The target was a YjjG-family noncanonical pyrimidine nucleotidase from Chitinophagaceae.

Target sequence: MHDRYRYLFFDLDHTLWDFEKNSVQTLMVMYDQLGLKQLGIEDFDDFNAVYHQINDKLWDRFRKGLLSREELRWKRMFQTLIHYRIYDQQRARDMSELYLEILPTQNHLFPHTKEVLEYCSYKKYELHLITNGFELTQLQKLKN

Starting nanobody, numbered sequentially along the chain: EVQLVESGGGLVQAGGSLRLSCVASGITLDDDLVAWYRQPPGNERDWVATIEGDKTDYADSVKGRFTVSRDNAKNTLYLQMNSLEPEDTATYYCWDYDDDIWGQGTLVTVSS

Here is the predicted structure of the unmutated complex.
Amino acid sequence: MHDRYRYLFFDLDHTLWDFEKNSVQTLMVMYDQLGLKQLGIEDFDDFNAVYHQINDKLWDRFRKGLLSREELRWKRMFQTLIHYRIYDQQRARDMSELYLEILPTQNHLFPHTKEVLEYCSYKKYELHLITNGFELTQLQKLKN
Amino acid sequence: EVQLVESGGGLVQAGGSLRLSCVASGITLDDDLVAWYRQPPGNERDWVATIEGDKTDYADSVKGRFTVSRDNAKNTLYLQMNSLEPEDTATYYCWDYDDDIWGQGTLVTVSS
């Protein structure tokens, strides 16, 4: 029987995958791997706060059509570095690439996410995801 | 159209001085974050100096020799380069952060 109510839609980033925790962990891995402390960014918590403030501002500009997707990807890193008076553009682009490489490998889920998905699969629901992120990054999240 | 145009480059002997200019049109520099970068032959573009409002920053390799300044009345960014060395040979670009606009560059050649 093909039920009238067999379709479920989930918000990937705020219902299933804990984007905020995974973003912070990604920044922490990047901070350590790139030696940002040795570059003069002494405090990770300050770095994390500055990054997220800038990222939120740039997402607003992107949604208003004032910024391209490519510009958003690397400029959020560059503006963060500029806050610490680091003006190396190539470093910002490398940081953007590393961030986008690491983020989808993070697996912090909201509580009971796996149990909910297993139940829905057992009941044969068709599961659909709602996302507001970059497509390549979202595909890598799903693989993990 | 928005443009940044550099000038003042040329051939100079080591120990000499040059003053580069970057004239903006189509935008107003005001208190924007504006910077000089340089690209040595066969190398990547390196940061040289930045000015934002009254704050200036310099790469270690040019501190004490180069001075960045701005004349808002002329909508112009300057780079005063003193005690030039052969390692300063590069194409120099100005860059406006707020509009993400680059100039076409001006070549500086420092002979030994």
């Amino acid at each position: 029987m093909h039920d009238r109510y067999r379709y479920l839609f989930f918000d990937l980033d705020h219902t299933l995958w804990d984007f905020e925790k995974n973003s912070v962990q990604t920044l922490m891995v990047m901070y350590d791997q790139l030696g940002l402390k040795q570059l003069g960014i002494e405090d990770f918590d300050d770095f994390n706060a500055v990054y997220h403030q800038i990222n939120d501002k740039l997402w607003d500009r992107f949604r208003k059509g004032l910024l391209s997707r490519e510009e958003l990807r690397w400029k959020r890193m560059f503006q963060t570095l500029i806050h610490y008076r680091i003006y190396d553009q190539q470093r910002a682009r490398d940081m953007s690439e590393l961030y986008l490489e690491i983020l989808p490998t993070q697996n912090h889920l909201f509580p009971h996410t796996k149990e909910v998905l297993e139940y829905c699969s057992y009941k044969k629901y068709e599961l659909h995801l709602i996302t507001n992120g970059f497509e390549l990054t979202q595909l890598q999240k799903l693989k993990n | 159209e928005v443009q940044l145009v550099e000038s003042g480059g040329g051939l100079v002997q080591a120990g000499g001085s040059l003053r580069l200019s970057c004239v903006a049109s189509g935008i107003t520099l005001d208190d924007d974050l504006v910077a000089w970068y340089r690209q040595p032959p066969g190398n990547e573009r390196d940061w040289v100096a930045t000015i934002e409002g009254d704050k200036t920053d310099y790469a270690d390799s040019v501190k004490g020799r180069f001075t960045v300044s701005r004349d808002n009345a002329k909508n112009t960014l300057y780079l005063q380069m003193n005690s030039l060395e052969p390692e300063d040979t590069a194409t120099y670009y100005c860059w406006d952060y707020d509009d993400d606009i680059w100039g076409q560059g001006t070549l500086v050649t420092v002979s030994s």

All structures and binding outcomes here were predicted computationally, and none was measured at the bench.

The first trial combined W95A and Y97W in the binder's CDR3. Trp95 lay against the target's Phe78, while Tyr97 touched Phe78, Gln79 and Ile82 and hydrogen-bonded to Gln79. The variant ranked lower than the start and could not be placed reliably on the target. Losing the indole over Phe78 was a plausible cause, though extra bulk at 97 could also have hurt.

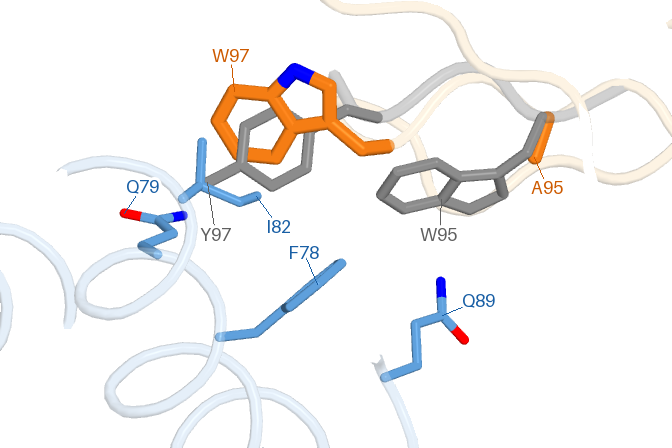
W95A and Y97W overlaid on the earlier pose, with old side chains gray, new ones orange, and target Phe78, Gln79, Ile82 and Gln89 blue. In every panel, a dashed line is a polar contact in that particular model; the text counts only contacts that most of the models share.

Next came T56Q in CDR2 and D100E in CDR3. Thr56 only grazed the target's Arg85, and Asp100 formed a salt bridge with its Lys75. This pair also ranked lower. No dependable pose emerged, although glutamate preserved the charge, so the added length at either site may have been unwelcome.

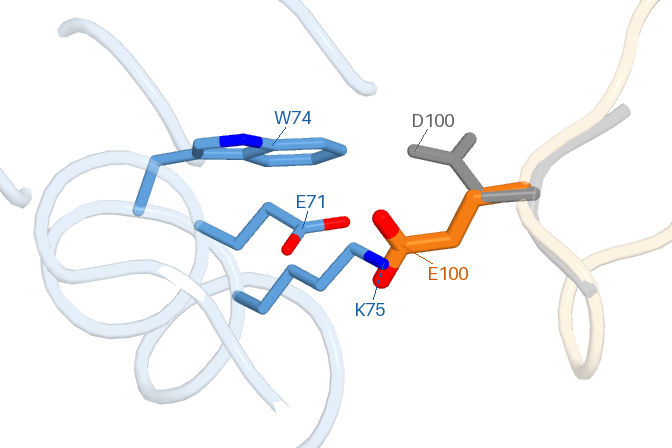
D100E overlaid on the earlier pose, beside target Glu71, Trp74 and Lys75.

The third trial paired D57Q with Y97H. Asp57, in CDR2, made a salt bridge to target Arg85 and both hydrogen-bonded to and rested against Tyr87; Tyr97 sat on the target helix bearing Phe78. The design ranked lower, and its placement was uncertain. Neutralizing Arg85's partner was a likely cost, but the histidine's share could not be separated.

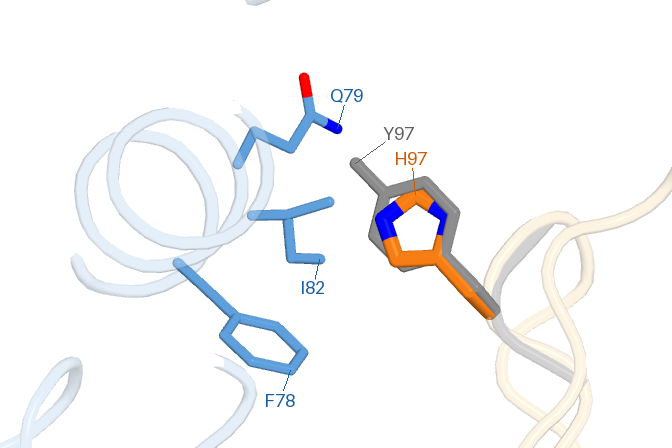
Y97H overlaid on the earlier pose, with target Phe78, Gln79 and Ile82.

D57E and D100T then altered the two aspartates that paired with the target's Arg85 and Lys75. Again the start ranked higher. The variant had no convincing pose to inspect. A longer acid might have fitted poorly between target Arg85 and Tyr87, although the threonine could have contributed.

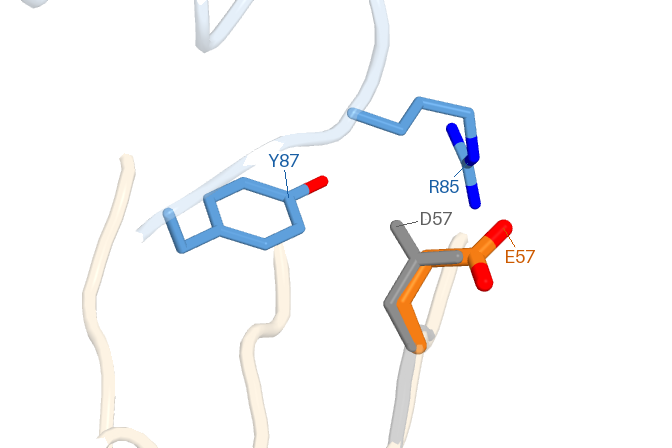
D57E overlaid on the earlier pose, near target Arg85 and Tyr87.

Y97N, on its own, removed the ring that covered target Phe78, Gln79 and Ile82. It ranked higher and became the running best. Asn97 gave up that packing but kept a hydrogen bond to Gln79. Apparently the ring was dispensable, and a compact amide may have let the neighboring Trp95 settle better against the helix.

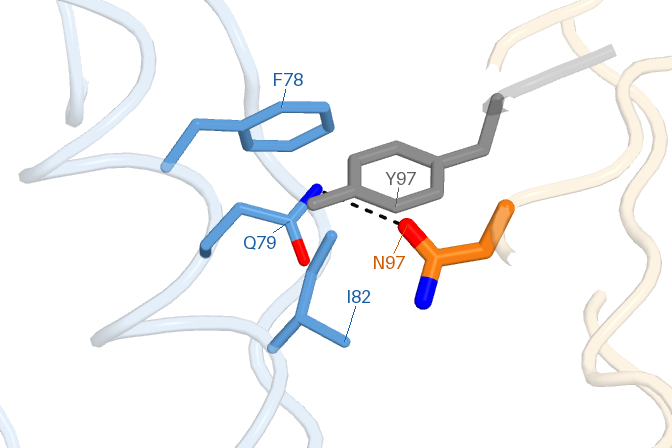
Y97N beside target Phe78, Gln79 and Ile82.

On that background, D100V replaced the acid paired with target Lys75. The ranking hardly moved, and the change was not kept. Val100 leaned on target Leu58 and Lys75, with a backbone hydrogen bond to the lysine. The binder gained packing on Ile82, Phe78 and Gln89, but its Leu33 left Tyr87, and its Asp57 lost the polar links to Arg85 and Tyr87. The gains and losses seemed to cancel.

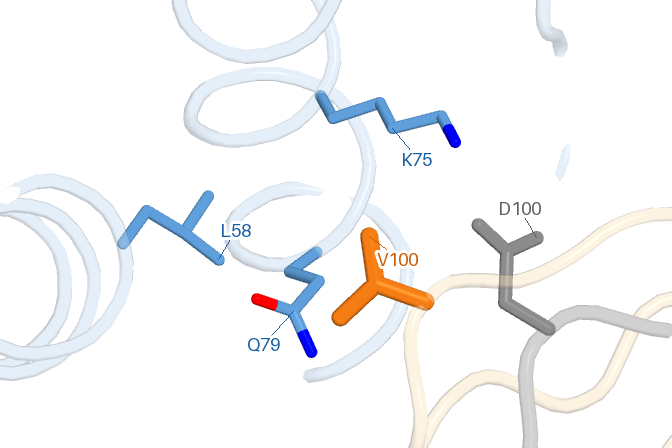
D100V with target Leu58, Lys75 and Gln79.

K55Q and D57M were tried together in CDR2. Lys55 lay against target Arg85 despite their like charges, and Asp57 held both Arg85 and Tyr87. The result ranked far lower than the running best, with no trustworthy placement. Methionine could not reproduce the aspartate's polar bonds, which probably outweighed any relief of repulsion at 55.

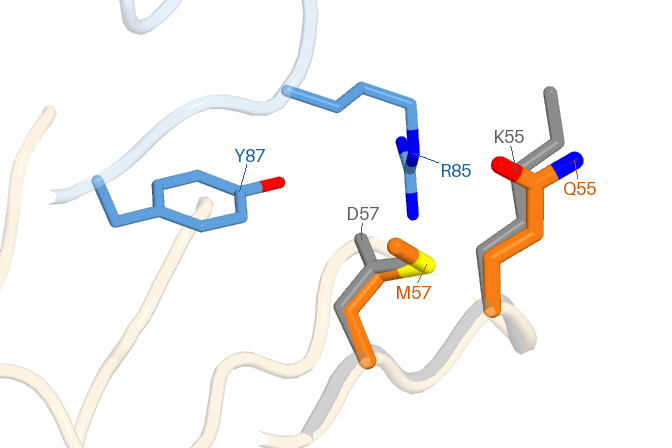
K55Q and D57M overlaid on the earlier pose, with target Arg85 and Tyr87.

E52Q changed a CDR2 glutamate that only brushed target Arg85. It ranked far lower, and the binder no longer had a well-defined pose. So marginal a contact did not explain the drop; perhaps the negative charge had helped offset the closeness of binder Lys55 to Arg85.

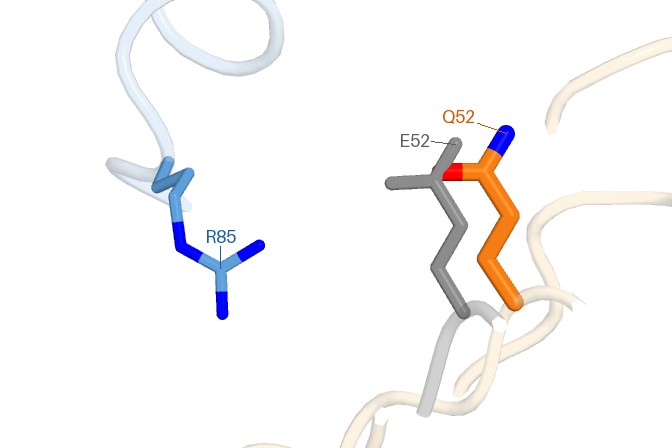
E52Q near target Arg85.

The next trial put two tryptophans into CDR2, T50W and K55W, where Thr50 had touched target Tyr87 and Lys55 had touched Arg85. This design ranked far lower. It could not be docked with confidence, possibly because one or both indoles crowded the space around those two target residues.

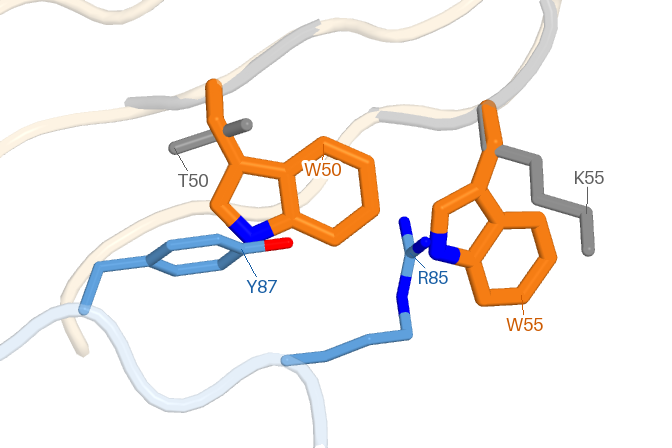
T50W and K55W overlaid on the earlier pose, beside target Arg85 and Tyr87.

W95N exchanged the indole resting on target Phe78 and Ile82 for a small amide. The variant ranked far lower and lacked a reliable pose. This single change isolated the importance of Trp95, suggesting that the hydrophobic face of the helix needed a broad nonpolar cover.

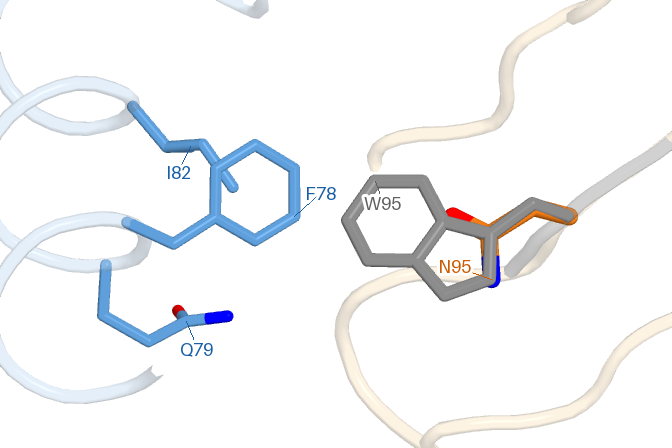
W95N overlaid on the earlier pose, with target Phe78, Gln79 and Ile82.

K55R and D100P followed, replacing the lysine alongside target Arg85 and the aspartate bridged to Lys75. Together they ranked higher, and both were carried forward. Arg55 still lay against Arg85. Pro100 packed against target Lys75 and Gln79 and made a backbone hydrogen bond to Lys75. The binder's Leu33 moved from Tyr87 to Ile82, its Tyr37 reached Phe78 and its Trp95 reached Lys75, while Asn97 lost a hydrogen bond to Gln79. Proline may have stiffened CDR3 in a shape that suited the helix, but neither change was tested alone.

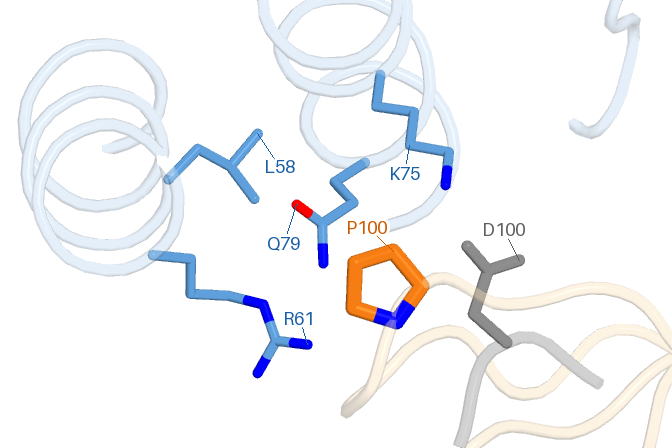
D100P among target Leu58, Arg61, Lys75 and Gln79.

G53N added a side chain to a CDR2 glycine that had no consistent contact with the target. It ranked lower than the new running best. Asn53 made no lasting contact either, so the interface offered no explanation; the turn may have needed glycine's backbone freedom.

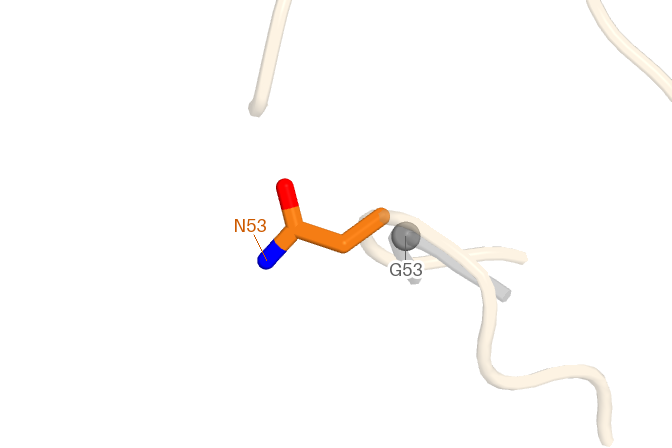
G53N, with no target residue near enough to draw.

R55E reversed the charge of the side chain lying against target Arg85. The design ranked lower. Glu55 formed no salt bridge or other steady contact, and binder Asp57 lost its hydrogen bond to target Tyr87. Arginine's packing may have been worth more than the repulsion cost, and another acid may have sat badly in an already acidic loop.

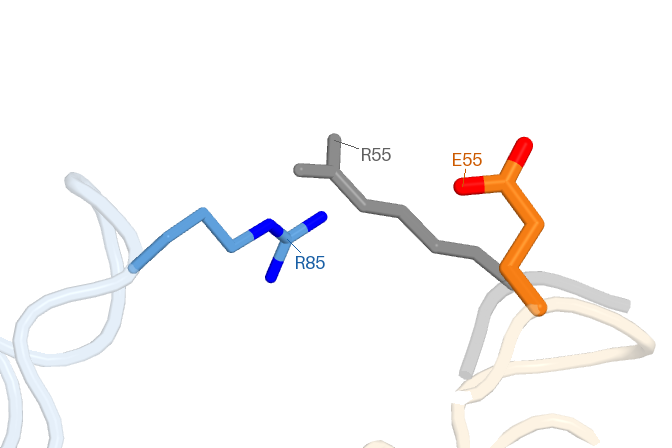
R55E beside target Arg85.

N97T changed the asparagine that by then touched target Ile82 and hydrogen-bonded through the backbone to Gln79. It ranked far lower, leaving no credible pose. Being small and polar was evidently not enough here, and threonine's branching close to the backbone may have distorted the loop.

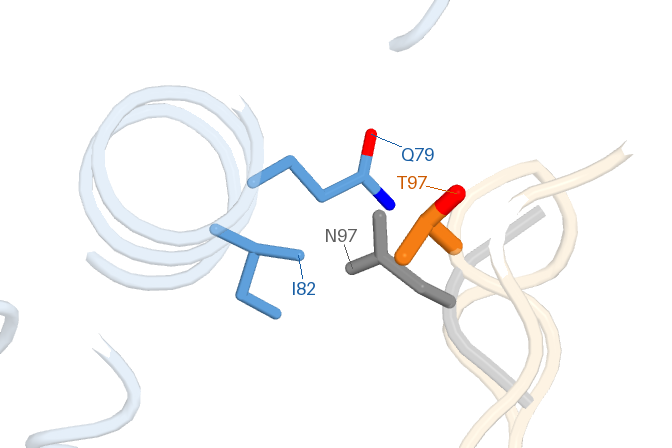
N97T with target Gln79 and Ile82.

D30E in CDR1 was then combined with D99N in CDR3. Asp30 had no regular partner on the target, and Asp99 just reached its Arg61. The running best ranked higher than this pair. Neither new residue held a contact, although binder Asn97 gained packing on target Gln79, and the contacts left the decline unexplained.

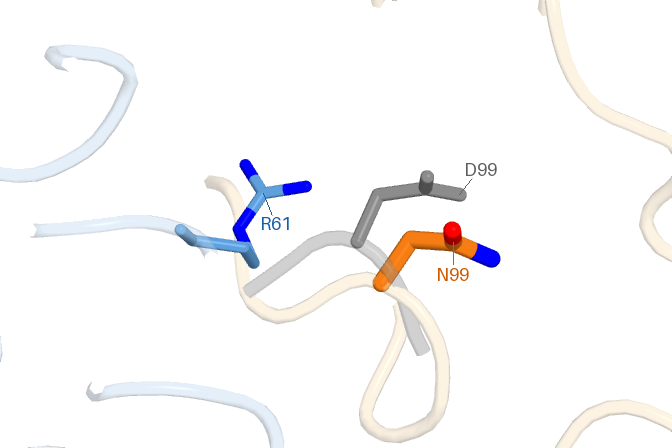
D99N near target Arg61.

Another trial joined D99N to D98E. Asp98 made no persistent contact, while Asp99 again started at the edge of target Arg61. This combination ranked higher and became the running best. Glu98 skimmed target Lys57, Asn99 made a backbone hydrogen bond to Arg61, and Pro100 gained packing on Leu58. CDR3 seemed to have drawn closer to this second helix. Since D99N had also appeared in a losing pair, the gain presumably came from Glu98 or from the combination.

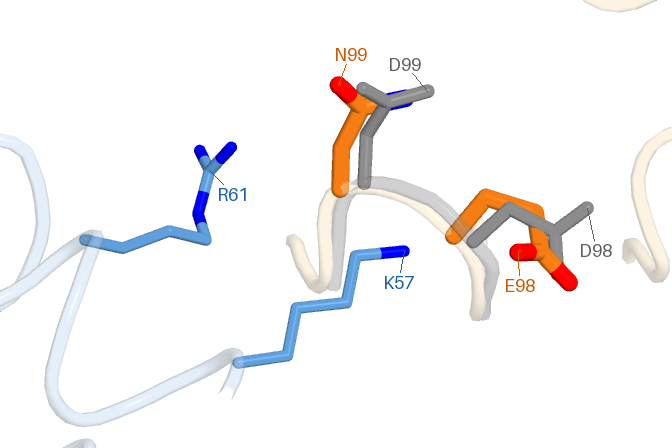
D98E and D99N with target Lys57 and Arg61.

D31G in CDR1 and D54E in CDR2 changed two aspartates without stable target contacts. The variant ranked about level with the running best and was not kept. Neither replacement engaged the target, and a new contact between framework Glu44 and target Gln90 brought no evident benefit.

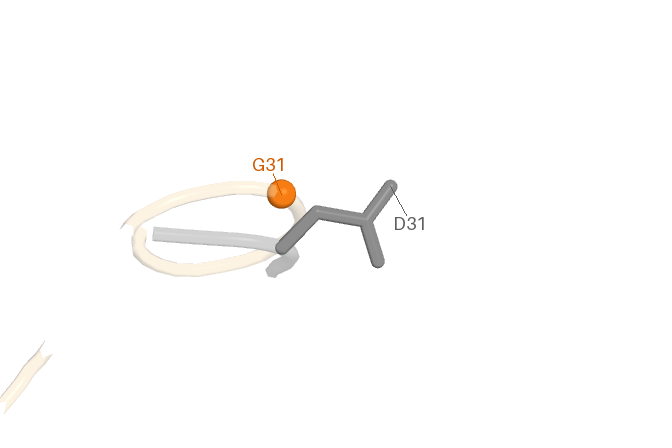
D31G, with no target residue within drawing range.

W95I and E98M were made together in CDR3. Trp95 lay against target Trp74, Lys75, Phe78 and Ile82, whereas Glu98 only just met Lys57. The design ranked far lower, and the binder shifted on the target. Ile95 held no contact, and Met98 settled on target Val50, Gln53 and Ile54. Framework Glu44 and Arg45 found salt bridges to target Arg93 and Glu71, and Trp47 met Phe78, but binder Tyr37 and Asn99 lost their holds on Tyr87 and Arg61. Given W95N, losing the indole was the likelier cause, though methionine may have encouraged the move.

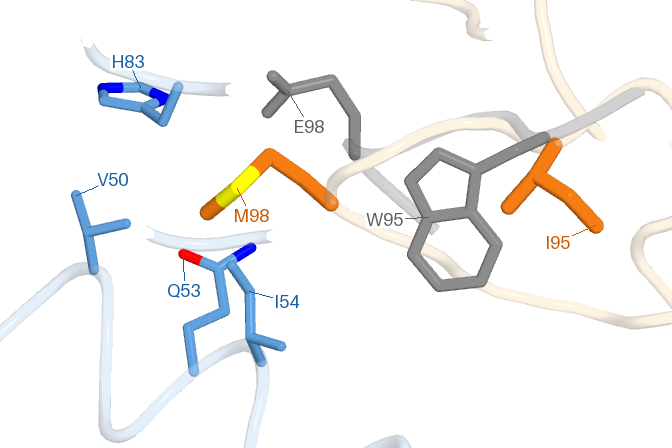
W95I and E98M, with the old binder overlaid on the new pose, near target Val50, Gln53, Ile54 and His83.

The overall best design carried K55R, Y97N, D98E, D99N and D100P. It ranked far higher than the start, and its interface was predicted with confidence.

Final sequence: EVQLVESGGGLVQAGGSLRLSCVASGITLDDDLVAWYRQPPGNERDWVATIEGDRTDYADSVKGRFTVSRDNAKNTLYLQMNSLEPEDTATYYCWDNENPIWGQGTLVTVSS

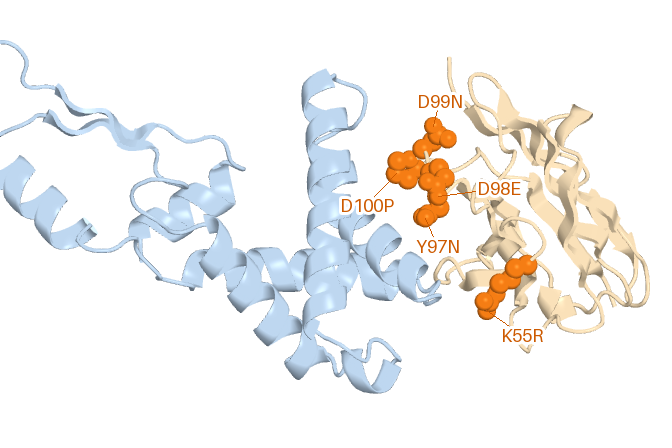
The final complex, with the target pale blue, the binder pale orange and the side chains that differ from the start as orange spheres.

The predictions favored a binder that covered the target's Phe78 helix while gripping the loop bearing Arg85 and Tyr87. On the helix, they called for a large aromatic at binder position 95, where tryptophan was supported by Leu33, Tyr37 and Trp102. Asparagine suited 97 better than tyrosine or threonine did. Position 100 needed no salt bridge when it offered nonpolar packing and a backbone hydrogen bond to target Lys75, as proline did, and Glu98 with Asn99 extended the interface toward target Lys57 and Arg61.

At the loop, the favored arrangement placed binder Tyr37, Trp47 and Thr50 around target Tyr87, with the short acid Asp57 linking Tyr87 and Arg85. Every variant that replaced Asp57 ranked lower, though each carried a second change. The predictions also preferred an acid at 52, glycine at 53 and a long basic side chain at 55. They argued against shrinking Trp95, loading CDR2 with tryptophans, neutralizing Glu52, or reversing the charge at 55 merely because it lay beside a target arginine.